Client: My target is the flagellar protein FliT from Psychrosphaera, and my binder is a nanobody, numbered sequentially along its chain.

Target: MATFLATIKSDFDTALKSKDVEQLESVLNRFDESCKTEIESEADILKKEVLIKQCITLHKQIEADLLKARHEIREQIHSAKTNGKKINKYLNV

Starting design: QVQLVETGGGLVQPGGSLRLSCTASGFTSNIKLVTWYRQAPGKQRELVAVIIIFINLKNYTDSVRGRFTISRDNTKNMVYLQMNSLKPEDTAVYYCNVYNNTSWGQGTQVTVSS

Co-folded model of the target and the binder:
């Protein structure tokens, strides 16, 4: 797993454990933007394909983790400045 | 396994345009990646365009960049390939597929000829 994805995974797990919805929103935005930047800048087609698969794999893990936690963080979502806009996009709501 | 249906192909003159559509039965909002491929007679299937859904990132093979546009209609669960400035070299059967799906549709024939 690419170094930036490992950092995202770690930050996501920390934010989710603490039920910190504002940090979750920040990490998810950074994840999306970092995936775009890293994929667009990779010139090697084989490395790009590996990177795309790694991004999709982490995205699926994040979706699953958010789905499992959604009832536990519901109140924090309602009080967040974003109302959980990015989180809800990952939950397909 | 998802069943794919490609439509919108046809016969056009060089410089013409076509819009291909990709529909998937059993298609859900959790699709992560949609890819268009093409296969000319006697050649291997090649990647044409890809959309990575969760980041809305679009990428194209060099030979079609600037001429083809991949897009998605969230409300209809449809993905399109707009093909402009068509060349004879674009003649092929066009296929779409989704992430980690091993079943292929019948494809749609695009023929660019004088």
């Amino acid at each position: 797993m690419a170094t930036f994805l490992a950092t995202i995974k770690s930050d996501f797990d920390t934010a989710l454990k603490s039920k910190d919805v504002e940090q979750l929103e920040s990490v998810l935005n950074r994840f999306d933007e970092s995936c775009k930047t890293e994929i667009e800048s990779e010139a090697d087609i084989l490395k790009k394909e590996v990177l795309i698969k790694q991004c999709i794999t982490l995205h699926k893990q994040i979706e699953a983790d958010l789905l499992k936690a959604r009832h536990e963080i519901r109140e924090q979502i309602h009080s967040a400045k974003t109302n959980g806009k990015k989180i809800n996009k990952y939950l397909n709501v | 396994q998802v069943q794919l249906v490609e439509t919108g192909g046809g016969l056009v003159q060089p410089g013409g345009s076509l819009r291909l559509s990709c529909t998937a039965s059993g298609f859900t909002s959790n699709i992560k990646l949609v890819t268009w491929y093409r296969q000319a007679p006697g050649k291997q299937r090649e990647l044409v365009a890809v959309i990575i859904i969760f980041i809305n990132l679009k990428n194209y093979t060099d030979s079609v960049r600037g001429r083809f546009t991949i897009s998605r209609d969230n409300t209809k669960n449809m993905v399109y390939l707009q093909m402009n400035s068509l060349k004879p070299e674009d003649t092929a059967v066009y296929y779409c597929n989704v992430y980690n799906n091993t079943s292929w549709g019948q494809g749609t024939q695009v023929t660019v000829s004088s």

How does the nanobody sit?

Consultant: It lies against FliT's helices, mainly through CDR2. There, binder Ile52 rests on target Ile39 and Ile52, and Phe54 on target Phe31, Asp32, Cys55 and His59. Binder Ile55 meets target Asp32, Cys35 and Lys36, while Leu57 covers target Ile39 and Glu40. Lys32 and Leu33 of CDR1 and Tyr99 of CDR3 gather around target Ile56, and Lys32 forms a salt bridge with target Glu63. All structures and binding effects here are computed, not measured.

Client: With that as the parent, what do Phe54→His, Ile55→Trp and Asn59→Asp do?

Consultant: Together they are predicted to be neutral. His54 trades the phenyl ring's packing for hydrogen bonds to target Asp32, His59 and Tyr90. The larger Trp55 takes over target Phe31 and Cys55, and Asp59 forms a salt bridge with target Lys48. The new contacts may simply compensate for the old, and the parent stays.

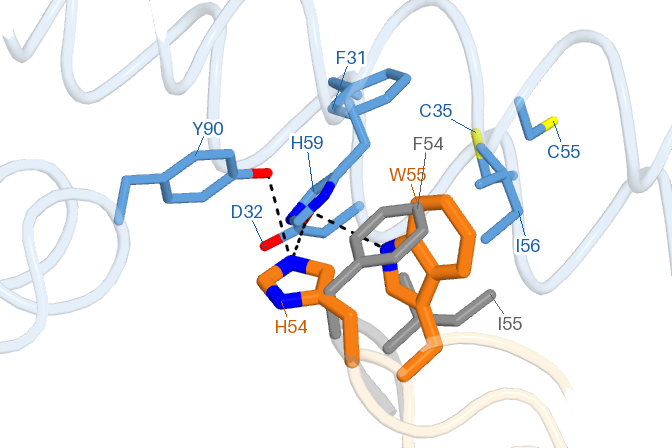
Phe54→His and Ile55→Trp are shown with old side chains gray and new ones orange, and target residues including Phe31, Asp32 and His59 blue. Here and below, any dashes link polar atoms that lie close in one sampled model; the description keeps to bonds found in a majority of the models.

Client: What about Ile55→Tyr with Leu57→Arg?

Consultant: Predicted affinity is far lower. No reliable pose emerges, so explanations are tentative. Arginine could in principle pair with target Glu40, but it may replace leucine poorly against the nonpolar target Ile39.

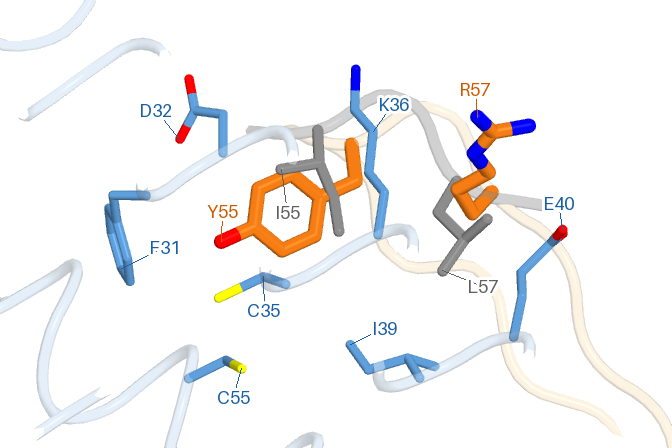
Ile55→Tyr and Leu57→Arg appear with target Cys35, Lys36, Ile39 and Glu40.

Client: And Ile52→Val, Ile55→Val and Tyr99→Lys?

Consultant: This design ranks far worse and cannot be placed with confidence. Each valine removes a carbon from CDR2's packing surface, and lysine puts a charge where a ring lay on target Ile56. Thinner hydrophobic contact is a plausible cause.

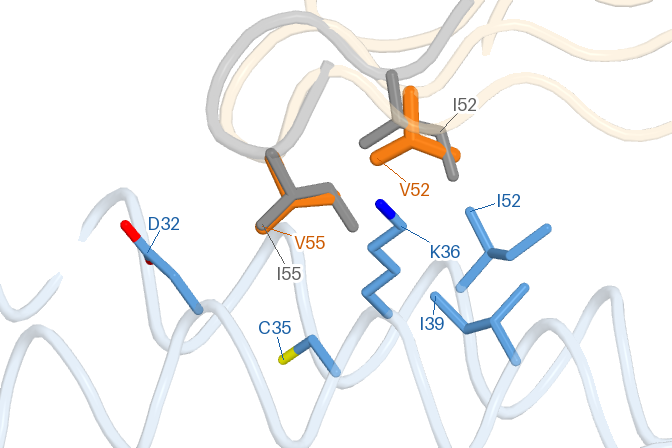
Ile52→Val and Ile55→Val are drawn with target Cys35, Ile39 and Ile52.

Client: How do Ile55→Ser and Leu57→Phe fare?

Consultant: They bring a large predicted loss, leaving the binding geometry uncertain. Serine offers little to pack against target Cys35 and Lys36, and a rigid ring may not fit leucine's place over target Ile39. Either could be responsible.

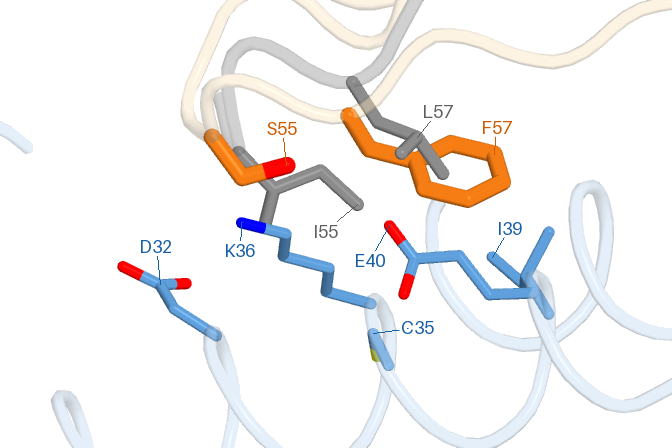
Target Cys35, Lys36 and Ile39 accompany Ile55→Ser and Leu57→Phe.

Client: What happens with Leu33→Tyr, Leu57→Pro and Tyr99→Leu?

Consultant: Predicted affinity falls sharply, and there is no dependable pose to inspect. Two of the side chains on target Ile56 change shape at once, while proline restricts the backbone and may distort CDR2.

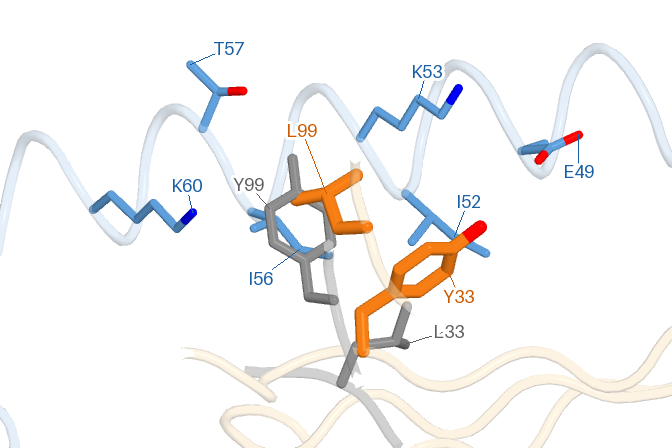
Leu33→Tyr and Tyr99→Leu are shown with target Ile52, Lys53 and Ile56.

Client: What of Ser29→Gln, Lys32→His and Phe54→Leu?

Consultant: The set is predicted to be strongly deleterious, with its placement unresolved. Ser29 has no steady contact to lose. Histidine, shorter and mostly uncharged, is unlikely to keep the salt bridge to target Glu63, and leucine may underfill the space between target Phe31 and His59.

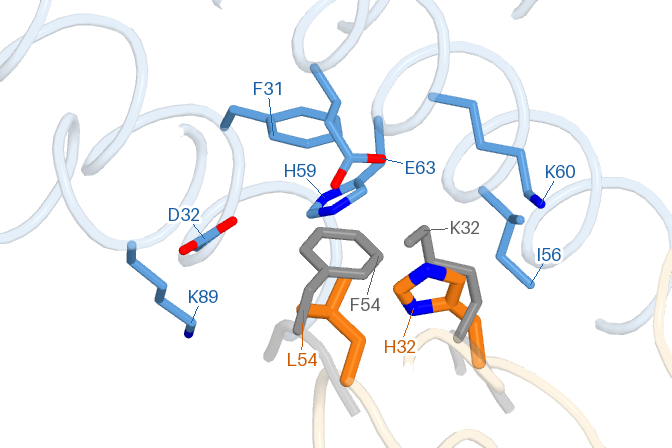
Lys32→His and Phe54→Leu appear with target Phe31, His59 and Glu63.

Client: How about Leu33→Ile, Phe54→His and Ile55→Thr?

Consultant: That ranks far below the parent and yields no trustworthy pose. His54 is tolerated in the earlier design with Trp55, where tryptophan covers target Phe31 and Cys55. Threonine is probably too small to do likewise, though the altered branching at binder position 33 may also matter.

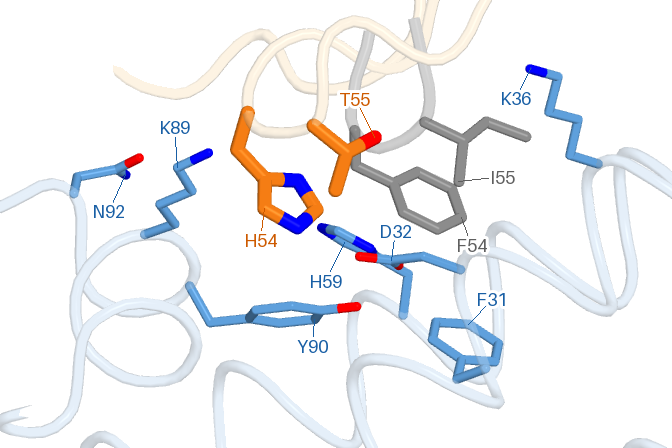
Phe54→His and Ile55→Thr are drawn with target Phe31, Asp32, Lys36 and His59.

Client: And Phe54→Asn with Leu57→Thr?

Consultant: Predicted affinity is much lower, and the new contacts are uncertain. Both changes put small polar groups in place of hydrophobic ones, presumably giving up packing on target Phe31 and Ile39.

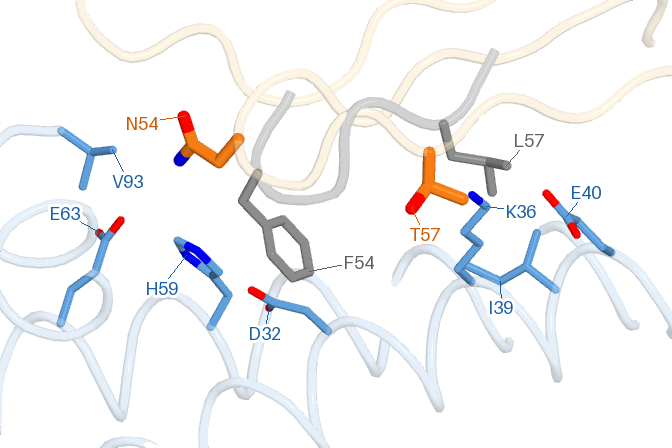
Target Asp32, Ile39, Glu40 and His59 accompany Phe54→Asn and Leu57→Thr.

Client: What comes of Ile55→Leu, Leu57→Gly and Tyr99→Trp?

Consultant: The predicted loss is large, with no convincing arrangement on the target. Leu55 and Trp99 keep the character of the residues they replace, whereas glycine removes the side chain covering target Ile39 and Glu40 and loosens the loop. That makes glycine the natural suspect, although it is not isolated.

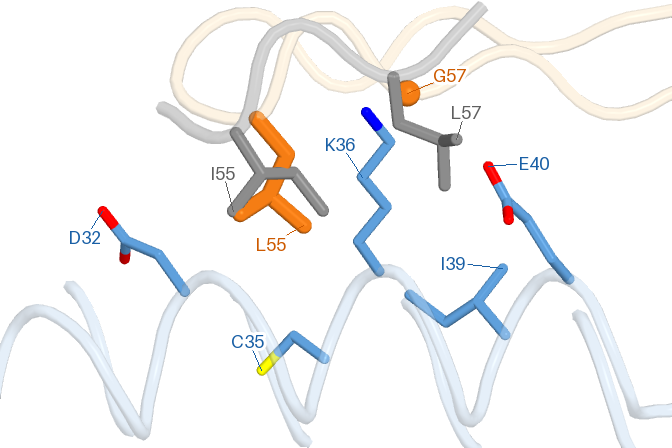
Ile55→Leu and Leu57→Gly are shown with target Cys35, Lys36, Ile39 and Glu40.

Client: Suppose Ile55→Leu comes with Leu57→Pro and Asn59→Gly?

Consultant: Predicted affinity falls steeply again, without a settled pose. Asn59 only grazes target Lys48 in the parent, so little direct contact is at stake there. Proline and glycine so close together may instead reshape the stretch of CDR2 facing target Ile39.

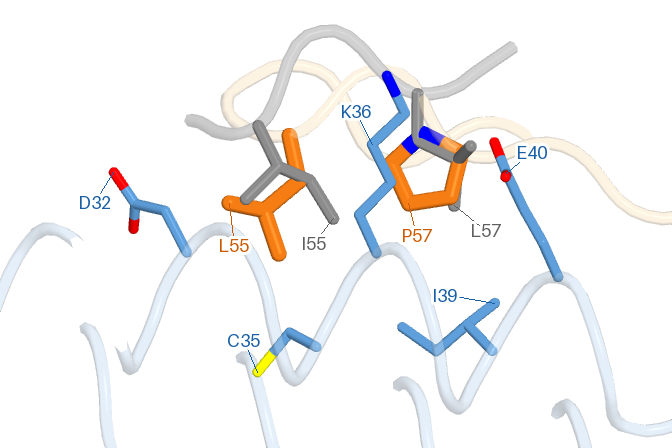
Ile55→Leu and Leu57→Pro appear with target Asp32, Lys36 and Ile39.

Client: What do Phe54→Tyr and Ile55→Thr give?

Consultant: They give a design that ranks much worse and has no clear placement. Each introduces a hydroxyl into the packing around target Phe31 and Cys35. Burying such groups without suitable partners is costly, which might explain the result.

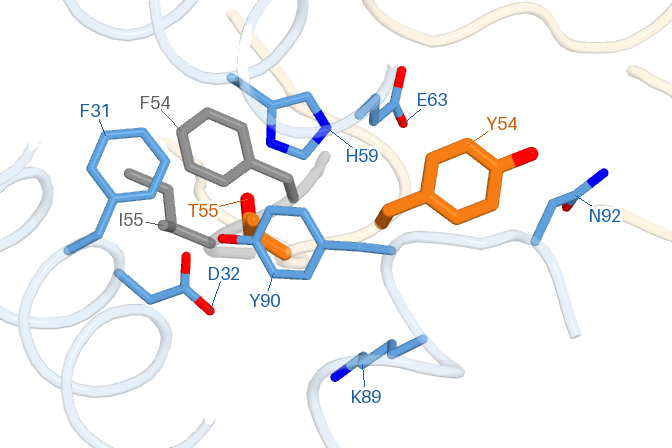
Phe54→Tyr and Ile55→Thr are drawn with target Phe31, Asp32 and His59.

Client: How do Ser29→Thr and Leu33→Trp in CDR1 compare?

Consultant: Predicted affinity is lower. Position 29 still makes no lasting contact, and Trp33 lies on target Ile56 as leucine does. Elsewhere, binder Lys32 loses target Ile56 and Phe54 loses target Asp32, while gains include a hydrogen bond from Asn59 to target Lys48. The bulky ring may shift the fit, but the contacts do not clearly explain the loss.

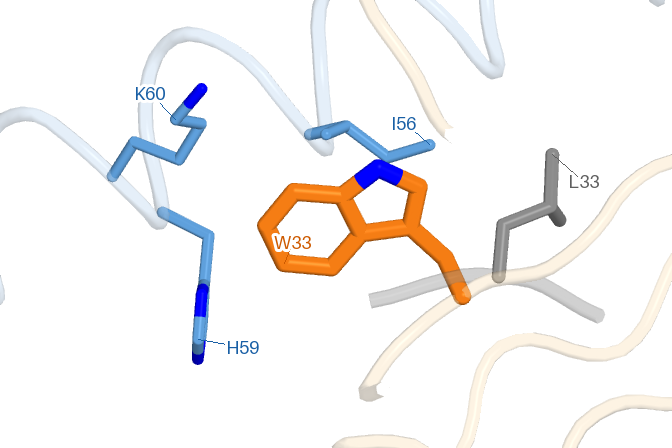
Leu33→Trp is shown with target Ile56, His59 and Lys60.

Client: What about Asn30→Asp with Ile55→Leu?

Consultant: Predicted affinity rises, and this design becomes the parent. Leu55 keeps the packing on target Asp32, Cys35 and Lys36, though the backbone hydrogen bond to Lys36 goes. Binder Leu33 now reaches target Ile52, and Asn59 and Tyr99 hydrogen-bond to target Lys48 and Thr57 respectively, while Phe54 loses target Cys55.

Asn30 only brushes target Asn92, and its replacement sits near the like charge of target Glu63, which looks unfavorable. Better seating overall may outweigh that, but neither change can be credited alone.

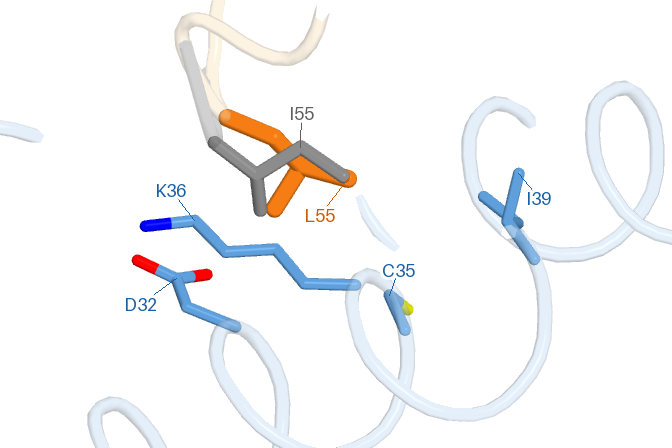
Ile55→Leu appears with target Asp32, Cys35, Lys36 and Ile39.

Client: On this parent, what do Leu33→Phe and Leu55→Asp do?

Consultant: They are predicted to be highly deleterious, and no credible pose remains. Aspartate replaces hydrophobic packing with a negative charge that target Asp32 would probably repel. Phenylalanine may also crowd target Ile52 and Ile56, where leucine fits.

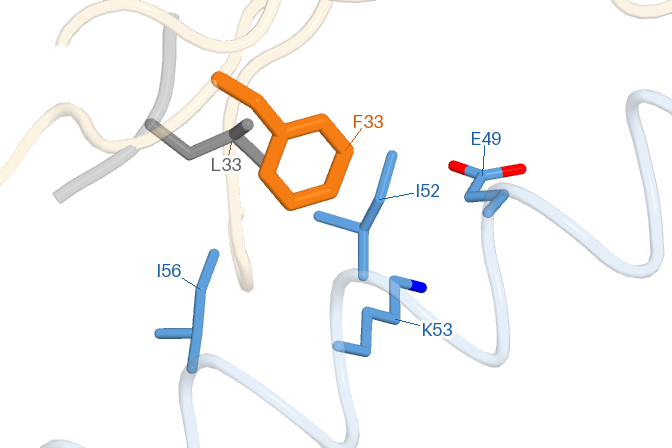
Leu33→Phe is drawn with target Glu49, Ile52, Lys53 and Ile56.

Client: And Ile53→Thr with Asn59→Ser?

Consultant: The pair is a predicted gain, and both are carried forward. Where Asn59 hydrogen-bonds to target Lys48, Ser59 bonds to both target Glu40 and Lys48, so its small hydroxyl seems suited to this charged patch. Binder position 53, also in CDR2, has no steady contact before or after, so any contribution is probably indirect. Meanwhile, Tyr99 loses its contacts with target Lys53 and Thr57.

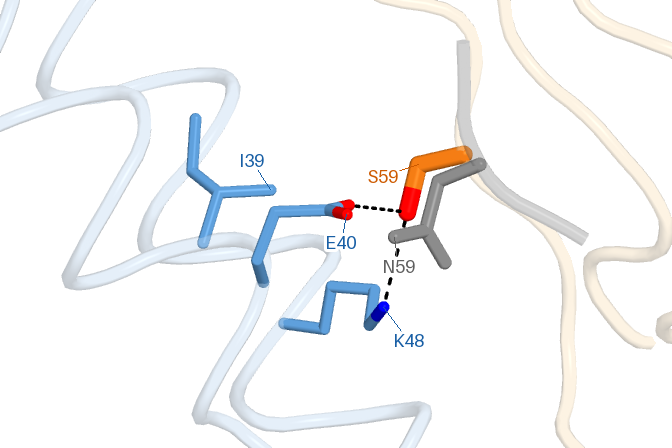
Asn59→Ser is shown with target Ile39, Glu40 and Lys48.

Client: What happens with Lys32→Pro, Leu57→Met and Tyr99→Trp?

Consultant: The design ranks better and takes over as parent. Pro32 gives up the salt bridge to target Glu63 and the contact with His59, resting on target Ile56 and Lys60. Trp99 spreads beyond target Ile56 to Lys53 and Lys60, whose long carbon chains can support a broad ring. Flexible Met57 preserves leucine's contacts with target Lys36, Ile39 and Glu40.

Binder Ile52 also gains target Ile56, framework Arg65 forms a salt bridge with target Glu40, and Asp30 is no longer close to target Glu63, though binder Leu47 loses target Ile45. The predicted benefit belongs to the changes jointly.

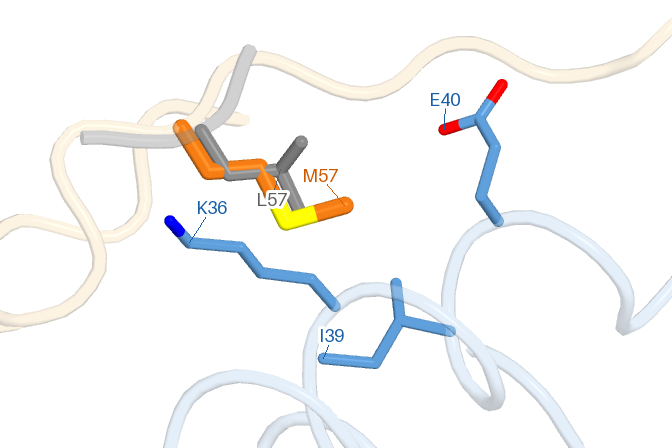
Leu57→Met appears with target Lys36, Ile39 and Glu40.

Client: How do Ile52→Phe, Phe54→Trp and Leu55→Asp fare?

Consultant: Predicted affinity is far lower, with no reliable model of the complex. Larger rings may overfill the sites on either side of target Ile56, and aspartate again brings a like charge to the position facing target Asp32.

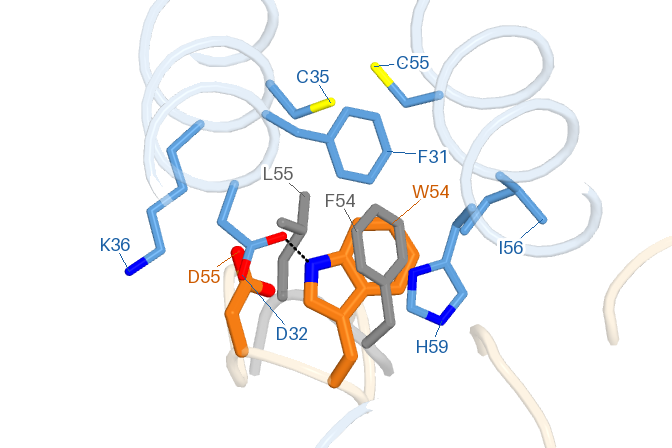
Phe54→Trp and Leu55→Asp are drawn with target Phe31, Asp32, Cys35 and His59.

Client: Which design is best overall?

Consultant: It is the one carrying Asn30→Asp, Lys32→Pro, Ile53→Thr, Ile55→Leu, Leu57→Met, Asn59→Ser and Tyr99→Trp. It ranks far better than the start, and its interface is predicted with confidence.

Final design: QVQLVETGGGLVQPGGSLRLSCTASGFTSDIPLVTWYRQAPGKQRELVAVIITFLNMKSYTDSVRGRFTISRDNTKNMVYLQMNSLKPEDTAVYYCNVWNNTSWGQGTQVTVSS

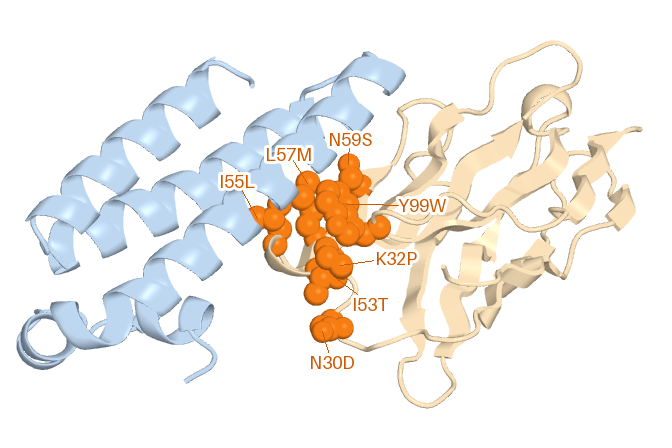
The whole final complex shows the target in pale blue and the binder in pale orange, with side chains that differ from the start as orange spheres.

Client: So what does this target want from a binder?

Consultant: The predictions favor a hydrophobic CDR2 core: Ile52 against target Ile39, Ile52 and Ile56, Phe54 against target Phe31 and His59, Leu55 against target Cys35 and Lys36, and methionine or leucine at 57 over target Ile39. Alongside it, they favor compact Pro32 and Leu33 and a broad Trp99 around target Ile56. Polar groups suit the rim, where binder Ser59 bonds to target Glu40 and Lys48, and framework Tyr37 and Arg65 pair with target Glu49 and Glu40 respectively.

They disfavor designs with small polar or acidic residues at binder position 55, with glycine, proline, threonine, arginine or phenylalanine at 57, or with aromatic rings at 33. Phe54 is best kept, since its only tolerated replacement is histidine in the company of Trp55 and Asp59. These preferences are inferred from combined changes, and context matters: Leu55 and Trp99 appear both in a large predicted loss and in the best design.